The target is a gamma-glutamylcyclotransferase family protein from Chlorobiales: MMEKKSHLVFVYGTLMHGYHNHVLLEDAVFLGEAETVEKYRLTYTFFPMLTEPPEVHVKGELYQVDDEALANLDILEDIPHLYQRKKIPIQINQEKHLAWVYVYTTGEGLYEIPTGNYRDVRPRNFS

The starting binder is a 65-residue minibinder: MKTKEELRILIRYVKKQITLMGKNIERMRRKGNLDAEERALYRDTVEDRKEAIEFLRRLKKELKQ

The predicted pose of the binder on its target:
Amino acid sequence: MMEKKSHLVFVYGTLMHGYHNHVLLEDAVFLGEAETVEKYRLTYTFFPMLTEPPEVHVKGELYQVDDEALANLDILEDIPHLYQRKKIPIQINQEKHLAWVYVYTTGEGLYEIPTGNYRDVRPRNFS
Amino acid sequence: MKTKEELRILIRYVKKQITLMGKNIERMRRKGNLDAEERALYRDTVEDRKEAIEFLRRLKKELKQ
């Protein structure tokens, strides 16, 4: 039996580069900008919520993390109460990967993100 | 539309986010001599924290109804 020492995690909100939670991924391996292969509903009030039904491909970032980083992410996302982890297909550079994604469990945010990209509603300003 | 339990869970999460943003702001203030990218992150984090605090106030009000 072979155990993987690492995990793939797709993030689409405050864990991305330039957002305040990204520090939890500072030691992770950034694999690139990515998107979900399937469509989901993406909403927000302040932070983004990925739910059903299928509406948009969700844009984000793909990381490789170890067990410790994954555990810290689970604590941040208040597993299993606010979010739950689900393995879904993620596409990067025409390649598909099964990755962990945090799926919101108890409703949705107030506003839709019709582009599927949280950066469009909470942009990073660098000048 | 949200139950009281759902509101309590969300309030807990938002409080955690506010705390983390505050720690990041404090860390940047202690470091000093921020470059342009760090100054932008600082400004964005300050704005985000203000919005999160306002959101928290709305959630707490809803919980008391």

The binder lies on the target with two helices. Helix 1 runs past target His20, Asn21, Phe47 and the stretch from Ile75 to Leu82. Helix 2 meets target Thr45, Phe46 and the tail from Arg122 to Phe126. Every structure and binding verdict here comes from computer modelling, not measurement. Each mutant is built on, and compared with, the best design so far, called the baseline.

The first mutant has proline in place of Leu10, which rests on target Phe47, and asparagine in place of Arg43, which grazes target Asn125. Predicted engagement is essentially unchanged. Pro10 only brushes target Tyr104, and Asn43 makes no lasting contact. Proline usually strains a helix, and the contacts don't explain its tolerance here.

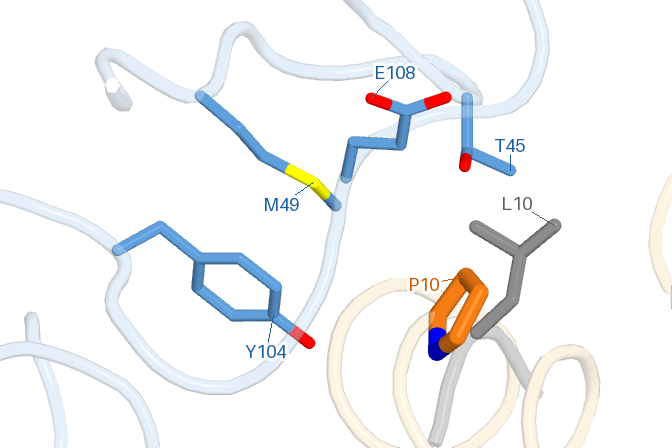
Proline in place of Leu10 near target Met49 and Tyr104, with the old side chain gray (overlaid on the new pose), the new one orange and target residues blue. Dashes in these pictures mark polar contacts in a single prediction; the text follows the consensus of the predictions, so the two can differ.

Next come histidine in place of Glu6, which skims target Thr106, and glutamine in place of Met21, which lies against target His20 and Phe46. No net effect on binding is predicted. His6 hydrogen-bonds to target Tyr104 and Thr106, while Gln21 loses Phe46, so gain and loss may cancel.

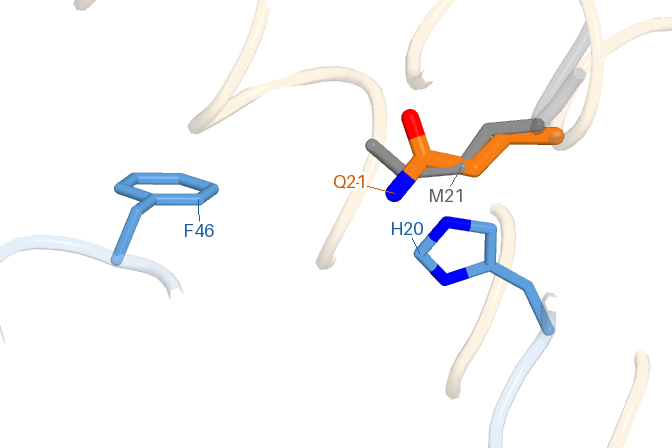
Glutamine in place of Met21, with target His20 and Phe46.

Another mutant puts leucine in place of Glu6, lysine in place of Arg12 and asparagine in place of Ala40. Arg12 forms a salt bridge with target Asp78, and Ala40 touches target Asn125. The modelled interaction is weaker. Leu6 packs against Thr106 and Asn40 keeps Asn125, but Lys12 hardly reaches Asp78, making the lost bridge a plausible cause.

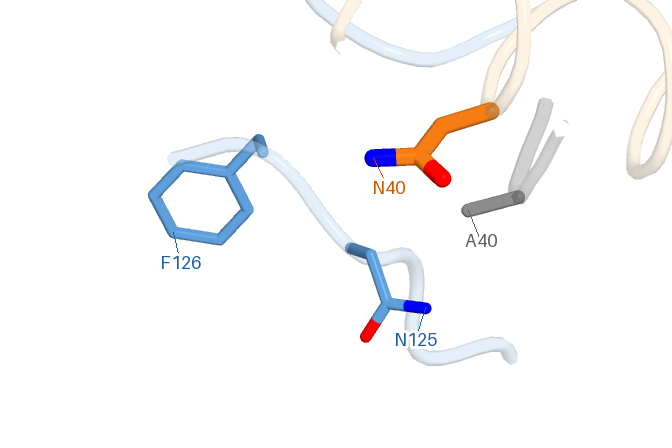
Asparagine in place of Ala40, with target Asn125 and Phe126.

Now take tyrosine in place of Met21, with serine in place of Phe55, which sits on target Thr45. Predicted engagement wanes. The model cannot place this binder reliably, so there are no contacts to explain why.

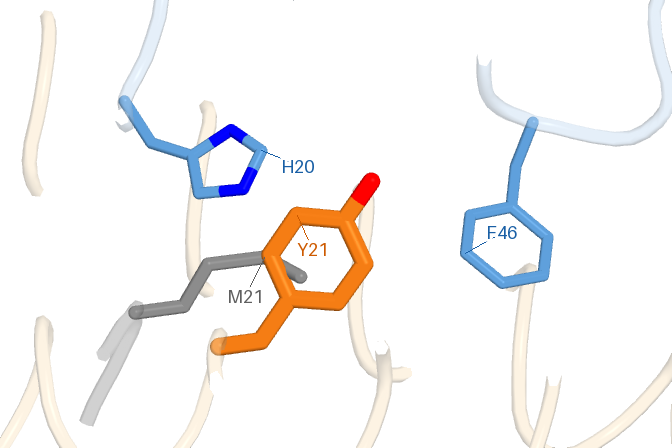
Tyrosine in place of Met21, with target His20 and Phe46.

Leucine in place of Phe55 is paired with arginine in place of Ala36, which has no stable target contact. No net change in binding is expected. Arg36 finds no partner, and Leu55 still covers target Thr45, apparently an adequate substitute for the ring.

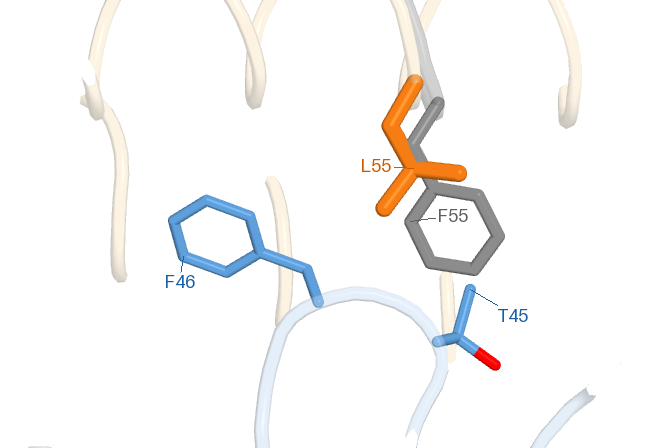
Leucine in place of Phe55, with target Thr45 and Phe46.

Leucine in place of Phe55 returns, now with valine in place of Ala36. The predicted interaction is neither stronger nor weaker. Val36 reaches target Phe126 and binder Asp44 gains hydrogen bonds to target Asn125, although binder Ala52 again leaves target Phe46. Extra contacts need not add up to an improvement.

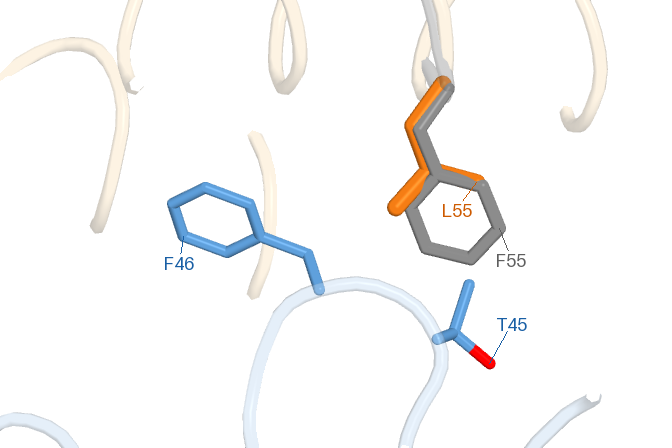
Leucine in place of Phe55 in the Val36 mutant, with target Thr45 and Phe46.

Leucine in place of Phe55 is then combined with threonine in place of Gln17 and glutamine in place of Glu51. Gln17 hydrogen-bonds to target His20 and Asn21, while Glu51 touches target Phe46 and pairs with Arg122. Engagement wanes in the model, and no dependable pose emerges. Since Leu55 is tolerated elsewhere, suspicion falls on the shorter side chain at 17 or the lost charge at 51.

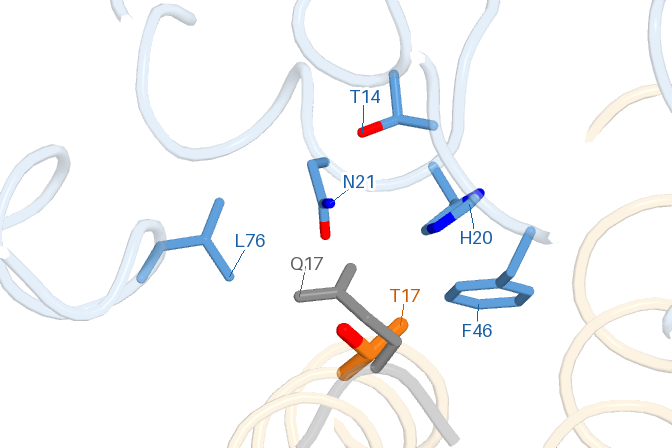
Threonine in place of Gln17, with target His20, Asn21 and Phe46.

The next mutant has glutamate in place of Gln17 and proline in place of Glu5, which makes no regular target contact. Binding is predicted to suffer. Glu17 keeps the bonds to target His20 and Asn21 and adds Phe46, so the contacts offer no explanation. Pro5 might disturb helix 1.

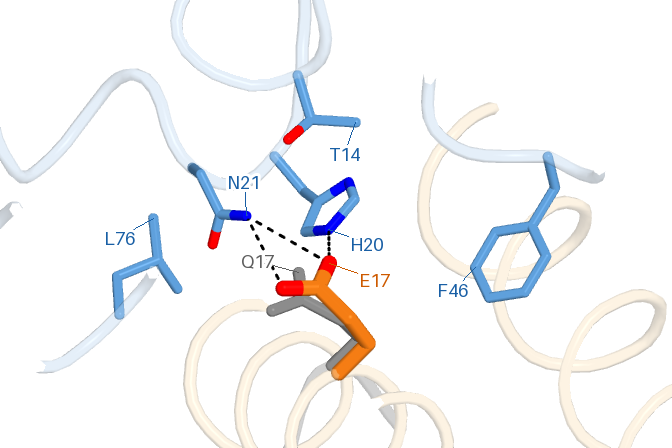
Glutamate in place of Gln17, with target His20, Asn21 and Phe46.

Alanine in place of Ile9, which leans on target His81 and Leu82, comes with tyrosine in place of Phe55. The computed interaction is stronger, and both changes enter the baseline. Ala9 keeps Leu82, and Tyr55 spans target Thr45 and Phe46. Binder Glu6, Leu10 and Tyr13 gain contacts with target Tyr104, Leu82 and Tyr83, respectively. The small alanine may let helix 1 settle better, but tyrosine could equally be responsible.

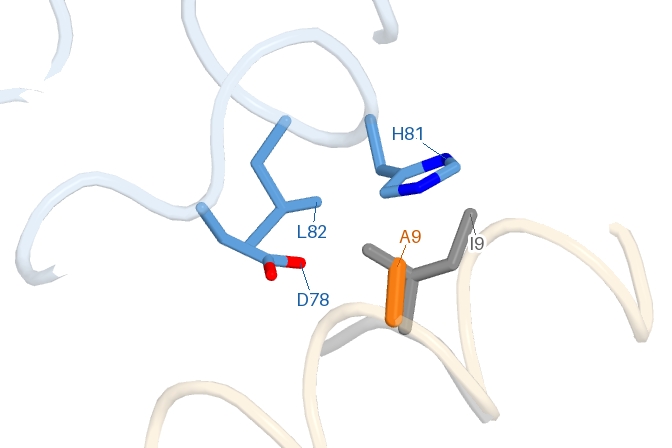
Alanine in place of Ile9, with target Asp78, His81 and Leu82.

On that baseline go isoleucine in place of Leu10, phenylalanine in place of Tyr13 and aspartate in place of Glu51. Tyr13 nestles among target Phe47, Leu82 and Tyr83 and hydrogen-bonds to Glu77. Predicted engagement falls. Asp51 keeps its bridge to target Arg122, but Ile10 loses Phe47, and Phe13 has no hydroxyl to offer Glu77. Either loss could matter.

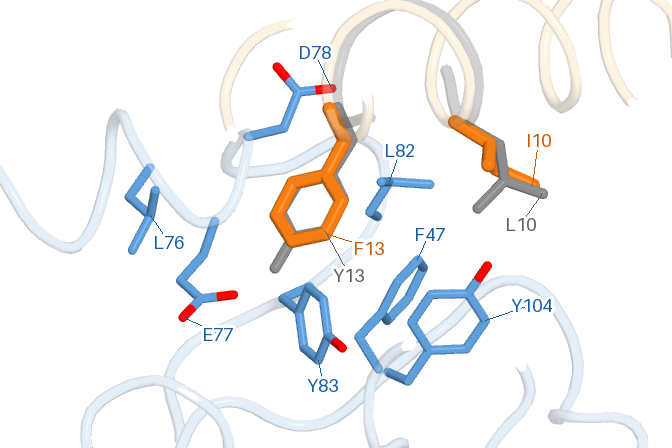
Phenylalanine in place of Tyr13 and isoleucine in place of Leu10, with target Phe47, Glu77 and Leu82.

Next are glutamine in place of Glu6, valine in place of Leu10 and methionine in place of Glu37. The old residues touch target Tyr104 and Thr106, Phe47 and Leu82, and Phe126, respectively. Impaired binding is predicted. Gln6 loses the Tyr104 hydrogen bond, while Val10 and Met37 only graze their neighbours. The cost may be spread over several loosened contacts.

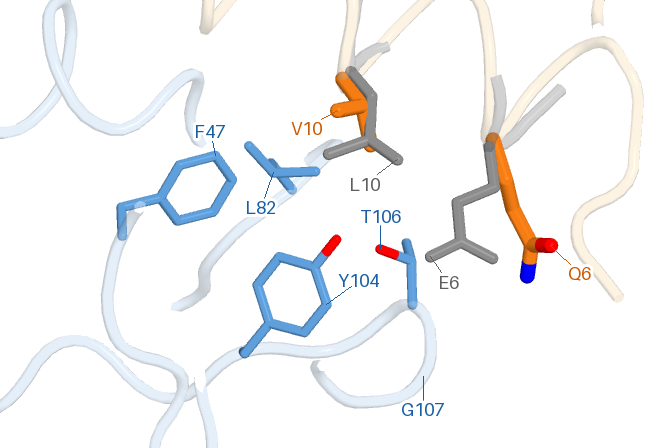
Glutamine in place of Glu6 and valine in place of Leu10, with target Phe47, Leu82, Tyr104 and Thr106.

Then comes isoleucine in place of Leu20, which brushes target Asn21 and Leu76, with arginine in place of Glu47, which has no persistent partner. The modelled interaction is stronger, and both changes are kept. Ile20 touches only lightly, and Arg47 sits near the like charges of target Arg122 and Arg124. Binder Asp44 gains a bond to the target Asn125 backbone, but binder Glu6 and Lys16 each lose a polar contact. The contacts don't readily explain the gain.

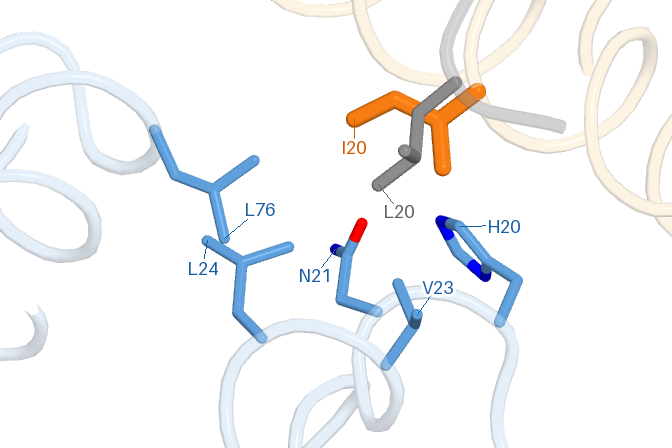
Isoleucine in place of Leu20, with target His20, Asn21 and Leu76.

Another mutant carries alanine in place of Met21, leucine in place of Asn24 and glutamine in place of Ala40. Met21 spans target His20 and Phe46, Asn24 bonds to the His20 backbone, and Ala40 now touches target Phe126. Predicted engagement wanes. Ala21 and Leu24 merely pack against His20, Gln40 shifts to Asn125, and binder Tyr13 loses its bond to target Glu77. The lost hydrogen bonds are plausible culprits.

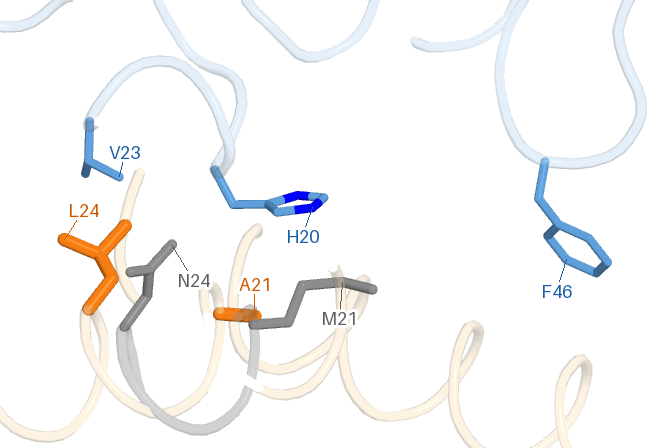
Alanine in place of Met21 and leucine in place of Asn24, with target His20, Val23 and Phe46.

Now consider tryptophan in place of Tyr13, isoleucine in place of Lys16 and leucine in place of Ala40. Lys16 bonds to the backbone of target Ile75 and lies along Leu76. A large impairment is predicted. Trp13 keeps the packing but not the bond to target Glu77, Ile16 meets Asp78, and Leu40 moves to Asn125. Hydrophobic bulk probably suits this acidic patch poorly.

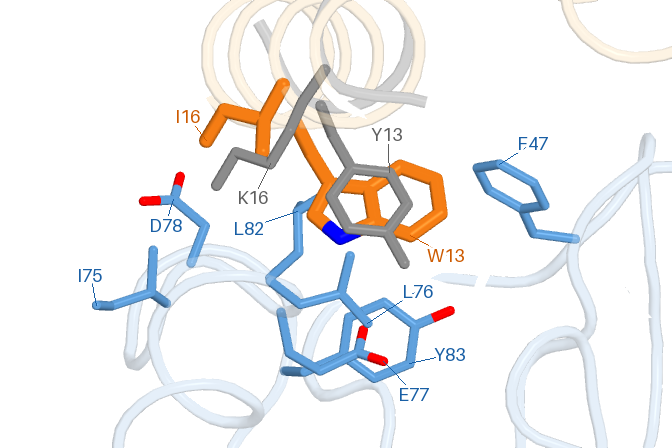
Tryptophan in place of Tyr13 and isoleucine in place of Lys16, with target Ile75, Glu77 and Asp78.

Leucine in place of Val14, which skims target Phe47, accompanies valine in place of both Asp48 and Glu51. Both acids pair with target Arg122, and Asp48 also with Arg124. The computed interaction is much weaker. Leu14 and Val48 pack against target Phe46, and Val51 against Phe126, but that apparently cannot make up for the lost salt bridges.

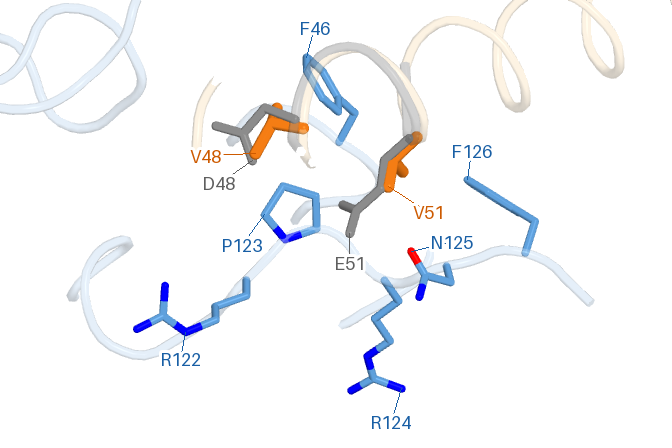
Valine in place of Asp48 and Glu51, with target Phe46, Arg122, Arg124 and Phe126.

Next we have histidine in place of Gln17, tyrosine in place of Ile20 and leucine in place of Glu37. Gln17 bonds to target His20 and Asn21, Ile20 grazes them, and Glu37 now bonds to target His17. Predicted engagement drops sharply. Binder His17 keeps only the bond to Asn21, Tyr20 rests on target Leu76, and Leu37 retains Phe126 but loses its hydrogen bond. The larger rings may disrupt the polar network around target His20.

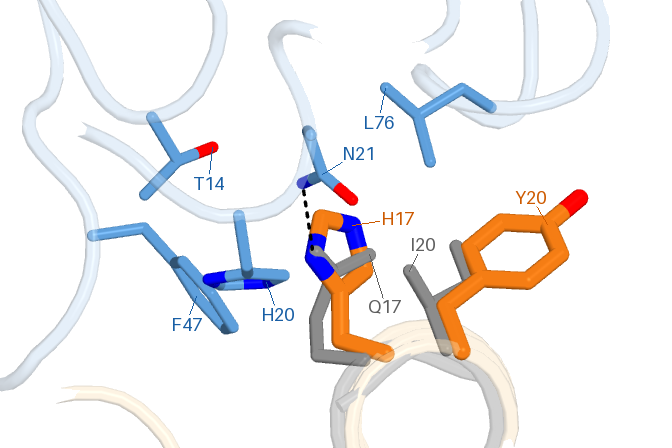
Histidine in place of Gln17 and tyrosine in place of Ile20, with target His20, Asn21 and Leu76.

Another mutant brings arginine in place of Tyr13, the partner of target Glu77, aspartate in place of Gln17, and leucine in place of Met28, which makes no lasting contact. A large enhancement is predicted, and all three changes are kept. Arg13 forms a salt bridge with Glu77, bonds to target Thr14, and packs against Phe47, Leu76 and Leu82. Asp17 holds target His20 and Asn21, Leu28 stays off the interface, and binder Lys16 regains its bridge to target Asp78. Arginine plausibly combines tyrosine's packing with a better charge match, though no change is tested alone.

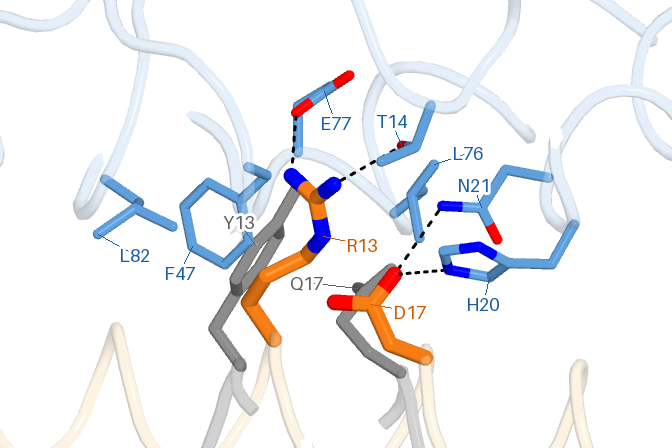
Arginine in place of Tyr13 and aspartate in place of Gln17, with target Thr14, His20, Asn21 and Glu77.

That is the best design overall, with a confidently modelled interface and far better predicted binding than the start: MKTKEELRALIRRVKKDITIMGKNIERLRRKGNLDAEERALYRDTVRDRKEAIEYLRRLKKELKQ

It carries Ala9, Arg13, Asp17, Ile20, Leu28, Arg47 and Tyr55 as changes.

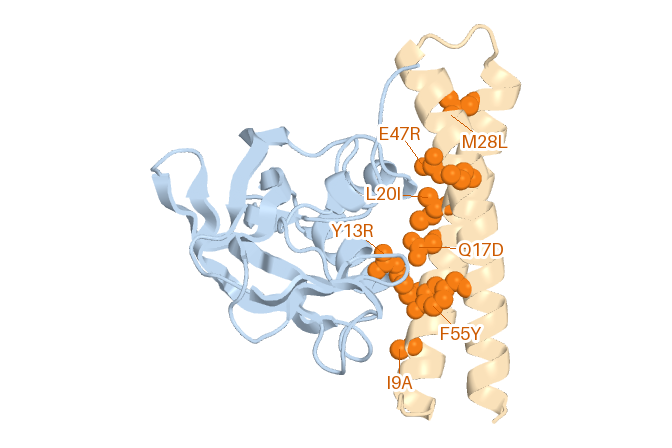
The final complex, with the target pale blue, the binder pale orange and side chains that differ from the start as orange spheres.

For this target, the predictions favor matching two oppositely charged patches. Binder Arg12, Arg13 and Lys16 face target Glu77 and Asp78, while binder Asp44, Asp48 and Glu51 face target Arg122 and Arg124. Around target His20 and Asn21, they favor hydrogen bonding from aspartate at binder position 17 and asparagine at 24. For packing, they favor alanine at 9 and leucine at 10 beside target Leu82, with methionine at 21 and tyrosine at 55 on target Phe46.

The predictions argue against hydrophobic replacements at binder positions 16, 37, 48 and 51, a side chain at 13 that fails to bond to target Glu77, isoleucine or valine at 10, and rings at 17, 20 or 21. Because every mutant combines changes, each of these preferences is an inference.